Refining an antibody Fv against a DUF3574 domain-containing protein

The starting design is an antibody Fv, made of heavy and light variable domains, set against a DUF3574 domain-containing protein from Bacteroidota. Every structure and binding outcome here is a computed prediction, with no experimental measurement behind it.

Target sequence: MYRLLILYLVVLSCSPQRMMETHLYFGQSKPSGGVITESEWNQFKDNYISKVFKEGSTVVNVTGNWYDPDSHQLITEPTYQVIYFYKRSGDISKQIDSLRYWYKTQFQQQSVLRVDRKVKASF

Starting design: VH: QVQLKQSDAELVKPGASVKISCKASGYNFASSYMHWVKQKPEQGLDWIGYIYVRNDETKYNEKFKDKVTLTADKSSSTASMHLNSLTSEDSAVYFCKRYASFADYWGQGTTLTVSS VL: DILMTQSHKFMSTSVGDRVSITCKASQDINIFAAWYQQKPGRSPKVLIYSADVRATGVPDRFTGSGSGTDFTLTISNVQSEDLTDYFCQQLLEEPTTFGVGTKLELK

Structure prediction before any mutation:
């Protein structure tokens, strides 16, 4: 009579993980006219974004359409959308907002749109 | 060229009020932030707060919230700091300051002396 | 509030030396630190952003390092004009806060 072998099912951390997905929208038009150059963007990306988003991020070139209530005009501008997936911690949200603040301050931007959602992610 | 020119040194008595101004040129003042910093001799620097000139939104270090009022006038490109109920602890050099393009720009400083 | 501590108020050095000025944050500020130089009678000027990035026009003898809580400004080949005051600042959260400063003096 064979005894039943107890098979241990090890649930590894490869299961879908609960994470945050943050999108940041960095407008490229300058208030003085013209656009934020690729060199200026790469400086901000390399010196701020990449240092905070160490695990990596996705950058997408998009067109932003904004109504500016101060000028009463529709603004169309090149925009970088930065997408970051992370595990929630108390400090990361504050660091994301610091990136938004420094971009606004460095480039005299009115706002950096931040959109957060909860997701399940698998690697 | 970006320039921030501050008002002259002030000698005032305790209990008085004072207004320190910062006239900006060489950039779009109306869409910018203006920061203010206090420096006492031998005591380093204290961030006071900022005004976002576009909509007059202010943020204050809680340490200064009841002491300081920040304003801005777009038509003259001038940011101002009003200090009330002056004491000897308010004697300091006050700076206006702006960040841009991976640099900073400071006013020359305004020395405030509160003397009995 | 985040406290920024510069452990040495004064440091003595000679022209041509290498000196390191330290700053410690009371909590993790990631890379959100800056270093300033201030000469007598003048406004401060930023030397280092983002813990280790030299600002425009800053000589390469100035090097920033660190992240989290421990930050260092290193001056290699000290020049006579470098014998002045240096401040760190945290830029993670408001109120943004400064160290009390380190005065670099000729020995």
């Amino acid at each position: 009579m064979y005894r039943l072998l107890i098979l241990y099912l090890v649930v590894l951390s490869c299961s879908p993980q609960r994470m945050m997905e943050t999108h940041l929208y960095f407008g490229q038009s300058k208030p003085s006219g013209g656009v934020i150059t690729e060199s200026e963007w790469n400086q901000f990306k390399d010196n701020y974004i990449s240092k905070v988003f160490k695990e990596g991020s996705t950058v997408v070139n998009v067109t932003g359409n904004w109504y500016d209530p101060d000028s009463h005009q529709l603004i169309t501008e090149p925009t970088y959308q930065v997408i970051y997936f992370y595990k929630r911690s108390g400090d990361i949200s504050k660091q994301i907002d610091s990136l938004r603040y420094w971009y606004k301050t460095q480039f005299q931007q009115q706002s950096v749109l931040r959109v957060d959602r909860k997701v399940k992610a698998s690697f | 060229q970006v320039q921030l020119k501050q008002s002259d040194a002030e000698l005032v008595k305790p209990g008085a009020s004072v207004k320190i101004s910062c006239k900006a040129s060489g950039y779009n003042f109306a869409s910018s932030y203006m920061h203010w910093v206090k420096q006492k001799p031998e005591q380093g620097l204290d961030w006071i707060g900022y005004i976002y000139v576009r909509n007059d939104e202010t943020k204050y270090n809680e340490k200064f919230k009841d002491k300081v009022t920040l304003t801005a006038d777009k038509s003259s490109s001038t940011a101002s700091m009003h200090l009330n109920s002056l004491t000897s602890e308010d004697s300091a050099v006050y700076f206006c300051k702006r960040y841009a393009s991976f640099a900073d720009y400071w006013g020359q400083g305004t020395t405030l002396t509160v003397s009995s | 509030d985040i406290l920024m501590t510069q452990s040495h108020k004064f440091m003595s050095t000679s022209v041509g030396d290498r000196v390191s000025i330290t700053c410690k944050a009371s909590q993790d500020i990631n890379i959100f630190a800056a270093w300033y130089q201030q000469k007598p009678g003048r406004s401060p000027k930023v030397l280092i952003y983002s813990a280790d990035v030299r600002a425009t026009g800053v000589p390469d003898r100035f090097t920033g390092s660190g992240s989290g809580t421990d930050f260092t400004l290193t001056i290699s080949n000290v020049q006579s004009e470098d014998l002045t005051d240096y401040f760190c600042q945290q830029l993670l959260e408001e109120p943004t806060t400064f160290g009390v400063g380190t005065k670099l003096e000729l020995k």

Residues are numbered sequentially along each chain, without an antibody numbering scheme. Those marked heavy or light, and all substitutions, belong to the binder; the rest belong to the target.

The Fv lies mainly across two helical stretches. Heavy Phe102 nestles among Gln43, Phe44, Tyr48, Gln106 and Phe107, while heavy Tyr99 and light Leu91 touch Trp102. Light Phe32 reaches both helices. Salt bridges join heavy Arg54 to Asp68 and Asp70, light Asp52 to Lys51, and light Glu93 to Lys94. This design is the first running best.

1. The first variant combines light L91Q and E93N, and the predicted call is no real change in binding. Light Gln91 keeps leucine's contact and backbone hydrogen bond with Trp102. Light Asn93 still touches Lys94 but, being neutral, forms no salt bridge, which suggests that bridge is dispensable here. The starting design stays.

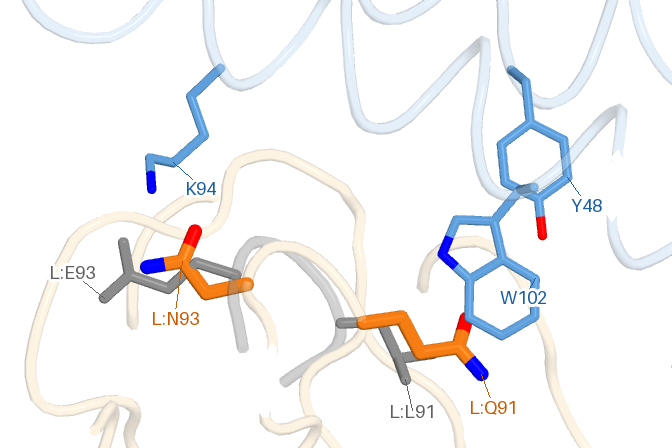
Light L91Q and E93N near target Tyr48, Lys94 and Trp102, with old side chains gray, new ones orange and target residues blue. In every panel, a dashed line is a polar contact in that particular model; a bond that most other predictions lack is treated as absent in the text.

2. If light L91F is applied, binding is predicted to go up. The backbone hydrogen bond to Trp102 disappears, but an aromatic ring now rests against the tryptophan, plausibly a better match for its flat surface. Elsewhere, heavy Tyr33 gains contact with Gln108 and heavy Ser101 hydrogen-bonds to Glu40. This becomes the running best.

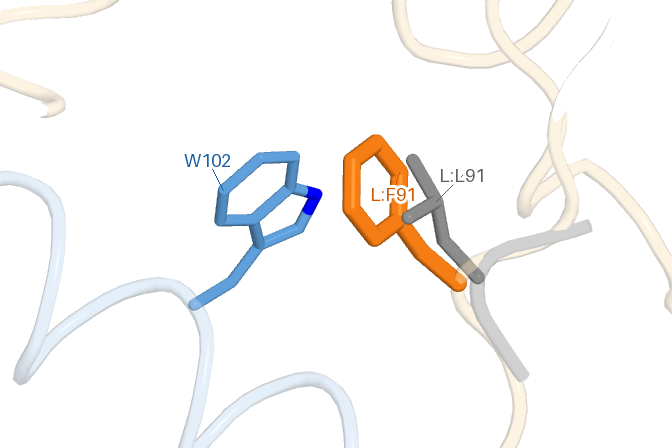
Light L91F beside target Trp102.

3. Heavy S31D with light I31V and S50F presumably makes the binder inferior to the running best. Both position 31 residues keep their partners, Pro31 for heavy and Lys51 for light. Light Phe50 reaches Tyr48 and Trp102 but gives up serine's hydrogen bonds with Asn47 and Lys51, and heavy Ser101 loses its bond to Glu40. Bulk may be a poor exchange for these polar links, though no substitution is tested alone.

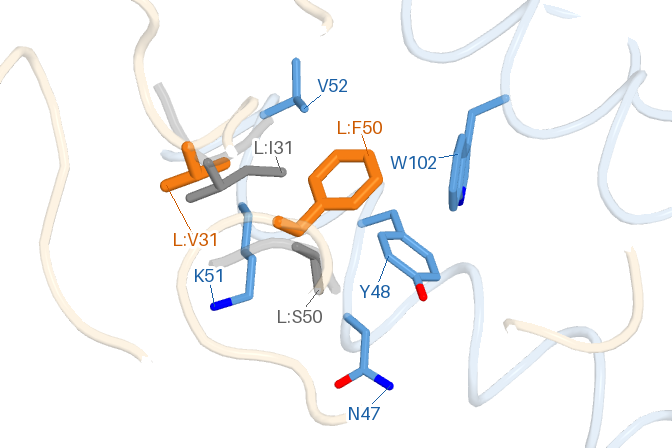
Light S50F and I31V with target Asn47, Tyr48, Lys51, Val52 and Trp102.

4. For heavy Y33H with light V53I, the predicted call is much weaker binding. Heavy Tyr33 lies along Lys104, Thr105 and Gln108, with hydrogen bonds to Gln108 and the Gln109 backbone; the shorter histidine only grazes Lys104 and Thr105. Light Ile53 meets Asn47 as valine does, so losing the tyrosine is the likelier cause.

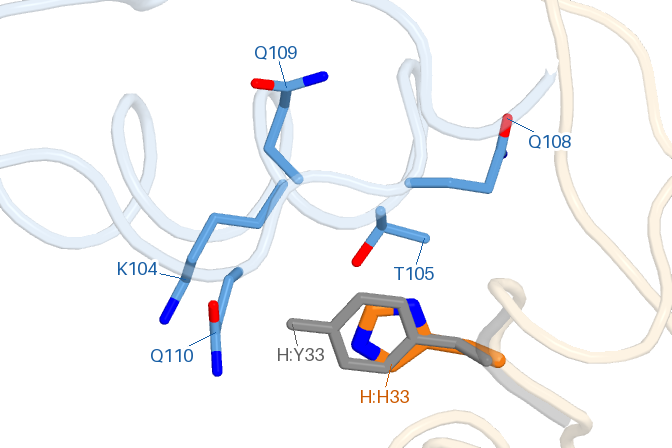
Heavy Y33H with target Lys104, Thr105, Gln108, Gln109 and Gln110.

5. If heavy Y99N, heavy F102R and light S50E are applied, predicted binding falls sharply. The complex cannot be placed reliably, so the new contacts are unknown. The variant removes the rings that cover Trp102 and the Phe44 patch, along with the small serine beside Asn47. Charged or polar replacements probably suit those greasy surfaces poorly, but the blame cannot be divided.

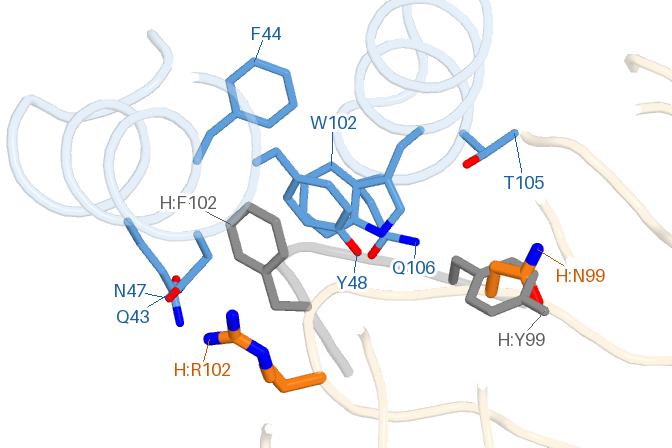
Heavy F102R and Y99N with target Gln43, Phe44, Tyr48, Trp102 and Gln106.

6. Heavy S31T is expected to leave the binder on par with the running best. Threonine touches Pro31 just as serine does, so its extra methyl group seems to add little. New contacts from heavy Asn28 to Ser32 and heavy Tyr52 to the Gln108 backbone bring no clear benefit, and serine stays.

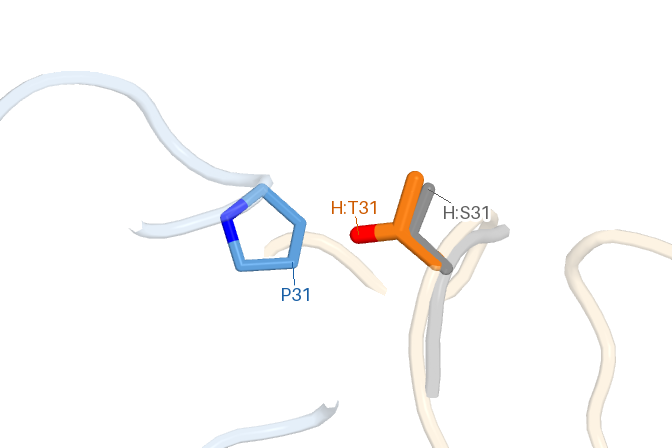
Heavy S31T beside target Pro31.

7. With heavy R54K and light E94I, the predicted call is enhanced binding. Heavy Lys54 preserves arginine's salt bridge to Asp68, touches Asp70 and hydrogen-bonds to Gln110. Light Glu94 hardly reaches Tyr101, whereas isoleucine settles against it, offering the ring a nonpolar partner. Either change could be responsible, and both enter the running best.

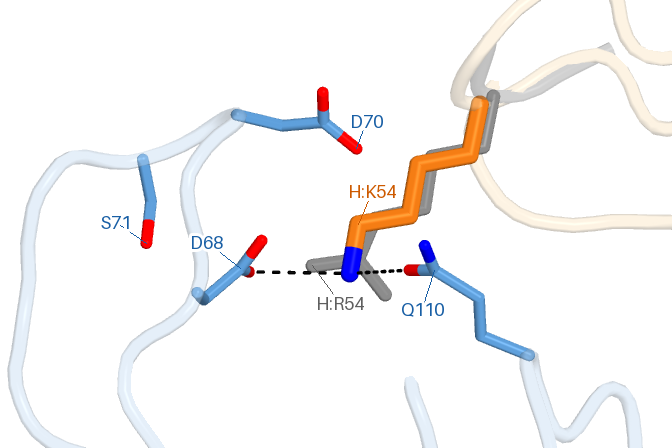
Heavy R54K with target Asp68, Asp70, Ser71 and Gln110.

8. If heavy N55Y, light L92Y and light E93S are applied, modelled binding goes down. The tyrosines add hydrogen bonds, heavy Tyr55 to Asp68 and light Tyr92 to the Asp91 backbone. Meanwhile, light Ser93 loses the Lys94 salt bridge and heavy Lys54 its bond to Gln110. Since variant 1 tolerates losing that bridge, the contacts offer no simple explanation.

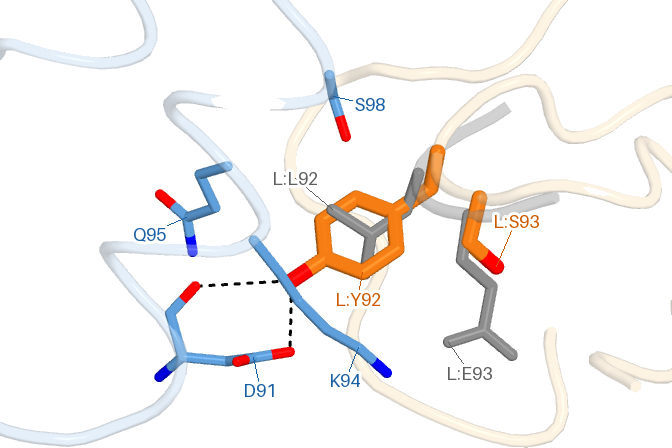
Light L92Y and E93S with target Asp91, Lys94, Gln95 and Ser98.

9. Heavy S32Y, heavy S101Q and light F91S presumably make the binder far inferior to the running best. Heavy Tyr32 gains contact with Gln108, but heavy Tyr33 loses its packing there. Heavy Gln101 lacks serine's hydrogen bonds with Gln106, including the one between backbones. Light Ser91 still reaches Trp102 but no longer Tyr48. The lost backbone pairing and the lost ring are both plausible costs.

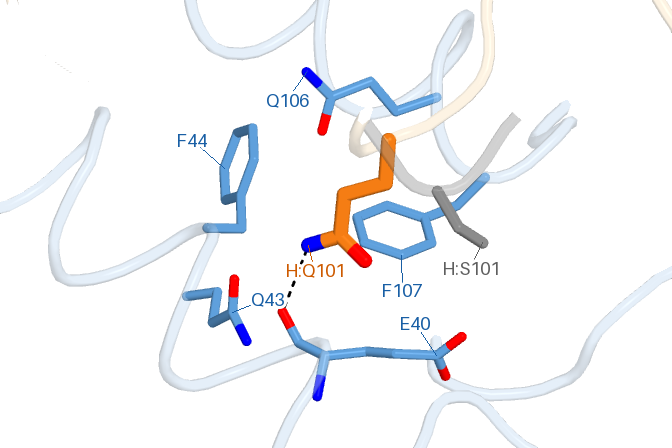
Heavy S101Q with target Glu40, Gln43, Phe44, Gln106 and Phe107.

10. For light I31S, F91H and L92F together, the predicted call is stronger binding. Light Ser31 still touches Lys51. Light His91 keeps a ring against Tyr48 and Trp102 and adds a hydrogen bond to Tyr48, which phenylalanine's side chain cannot make. Light Phe92 extends leucine's packing from Lys94 and Gln95 to Ser98. The credit cannot be separated, and all three join the running best.

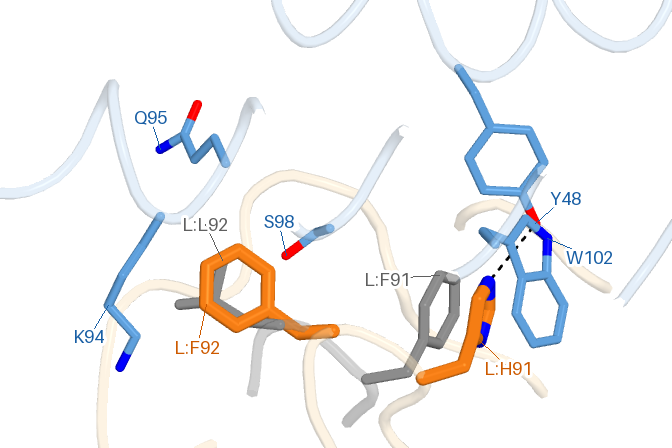
Light L92F and F91H with target Tyr48, Lys94, Gln95, Ser98 and Trp102.

11. If heavy S101P and light N30Q are applied, binding is predicted to drop steeply. Proline has neither a hydroxyl nor a backbone NH, and the hydrogen bonds to Glu40 and Gln106 vanish. Neighboring heavy Phe102 also loses its Tyr48 contact and its bond to Gln106. Light Gln30 forfeits asparagine's hydrogen bonds to Lys51 and Gln95, so both chains may contribute.

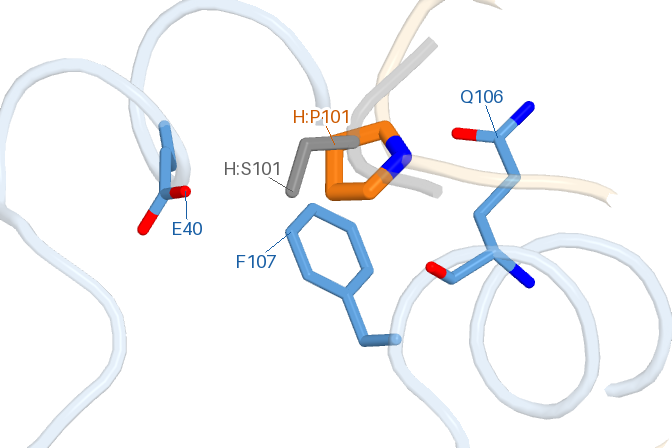
Heavy S101P with target Glu40, Gln106 and Phe107.

12. Heavy Y50V with N55T presumably leaves binding level with the running best. Heavy Tyr50 only brushes Tyr101, and valine makes no lasting contact. Heavy Thr55, like asparagine, skims Asp70 and Gln110. Both positions appear marginal in this design, and neither substitution is kept.

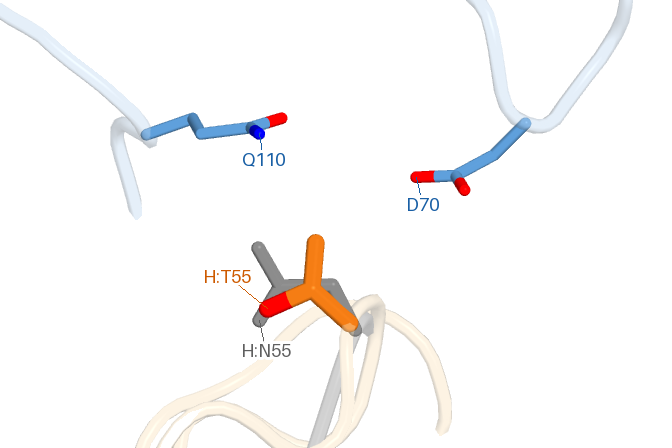
Heavy N55T near target Asp70 and Gln110.

13. With heavy F102L, light N30D and light V53S, the predicted call is greatly reduced binding. Of phenylalanine's partners, heavy Leu102 retains only Gln43, and heavy Ser101 loses its backbone pairing with Gln106. Light Asp30 trades its hydrogen bonds for a salt bridge to Lys54, while light Ser53 hydrogen-bonds to Asn47. These additions seem unable to offset the vacated aromatic patch, although heavy F102L is not isolated.

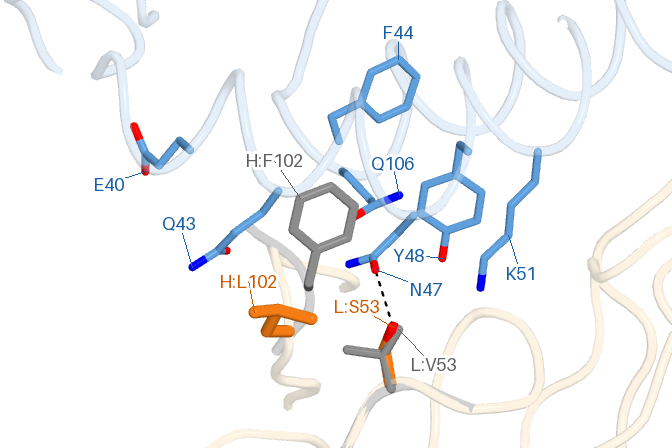
Heavy F102L and light V53S with target Gln43, Phe44, Asn47, Tyr48 and Gln106.

14. If light Y49W and F92Y are applied, computed binding stays about flat. Light position 49, in the framework, swaps contact with Tyr48 for Trp102. Light Tyr92 packs less against Ser98 but holds Lys94 and Gln95. Either ring appears acceptable there, hinting that the decline in variant 8 involves its other substitutions. The running best is unchanged.

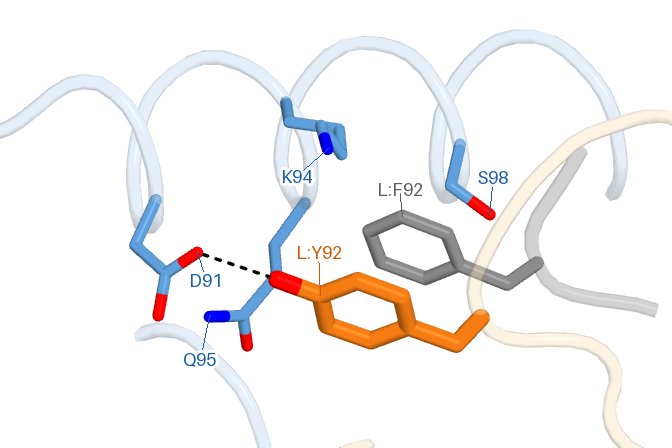
Light F92Y with target Asp91, Lys94, Gln95 and Ser98.

15. Light F92E is expected to make the binder inferior to the running best. Glutamate keeps the Gln95 contact and the backbone hydrogen bond to Ser98, but loses packing against Lys94 and Ser98 and forms no salt bridge with the lysine. Light His91 also loses its bond to Tyr48. The site seems to prefer nonpolar surface to negative charge, so phenylalanine stays.

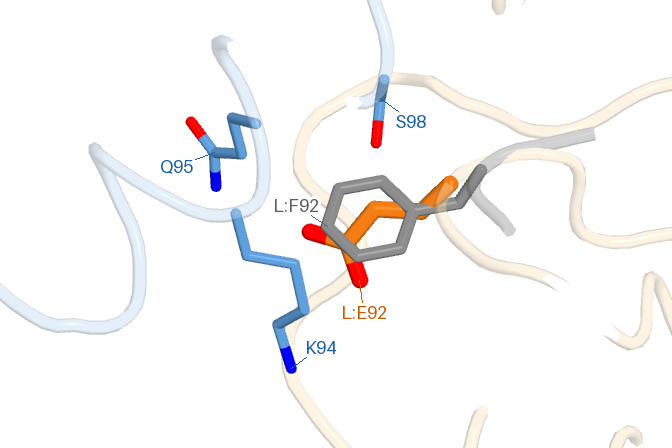
Light F92E with target Lys94, Gln95 and Ser98.

The overall best is variant 10, carrying heavy R54K and light I31S, L91H, L92F and E94I. Its interface is modelled with confidence, and it is predicted to bind far better than the starting design.

Final design: VH: QVQLKQSDAELVKPGASVKISCKASGYNFASSYMHWVKQKPEQGLDWIGYIYVKNDETKYNEKFKDKVTLTADKSSSTASMHLNSLTSEDSAVYFCKRYASFADYWGQGTTLTVSS VL: DILMTQSHKFMSTSVGDRVSITCKASQDINSFAAWYQQKPGRSPKVLIYSADVRATGVPDRFTGSGSGTDFTLTISNVQSEDLTDYFCQQHFEIPTTFGVGTKLELK

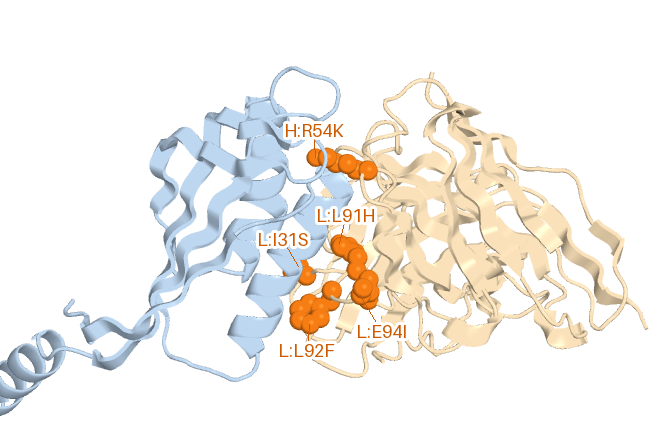
The whole final complex, with the target pale blue, the binder pale orange and side chains that differ from the start as orange spheres.

For this target, the predictions favor an aromatic core: heavy Phe102 against Phe44, Tyr48 and Phe107, heavy Tyr33 along Lys104 to Gln109, and heavy Tyr99 and light Phe32 retained on the helices. They favor a ring at light 91 beside Trp102, with histidine also able to bond to Tyr48, and an uncharged ring at light 92 over Lys94 and Gln95.

Around that core, the preferred designs keep small hydrogen-bonding residues: heavy Ser101 for Glu40 and Gln106, light Ser50 for Asn47 and Lys51, and light Asn30 for Lys51 and Gln95. They also pair a positive charge at heavy 54 with Asp68, and a nonpolar side chain at light 94 with Tyr101. Heavy 31, 50 and 55 tolerate some change without predicted gain.

The predictions argue against shrinking the core rings, replacing those small polar residues, or putting glutamate at light 92. Much of this evidence comes from combined substitutions, but it suggests that an extra peripheral hydrogen bond or salt bridge seldom repays a disturbed core.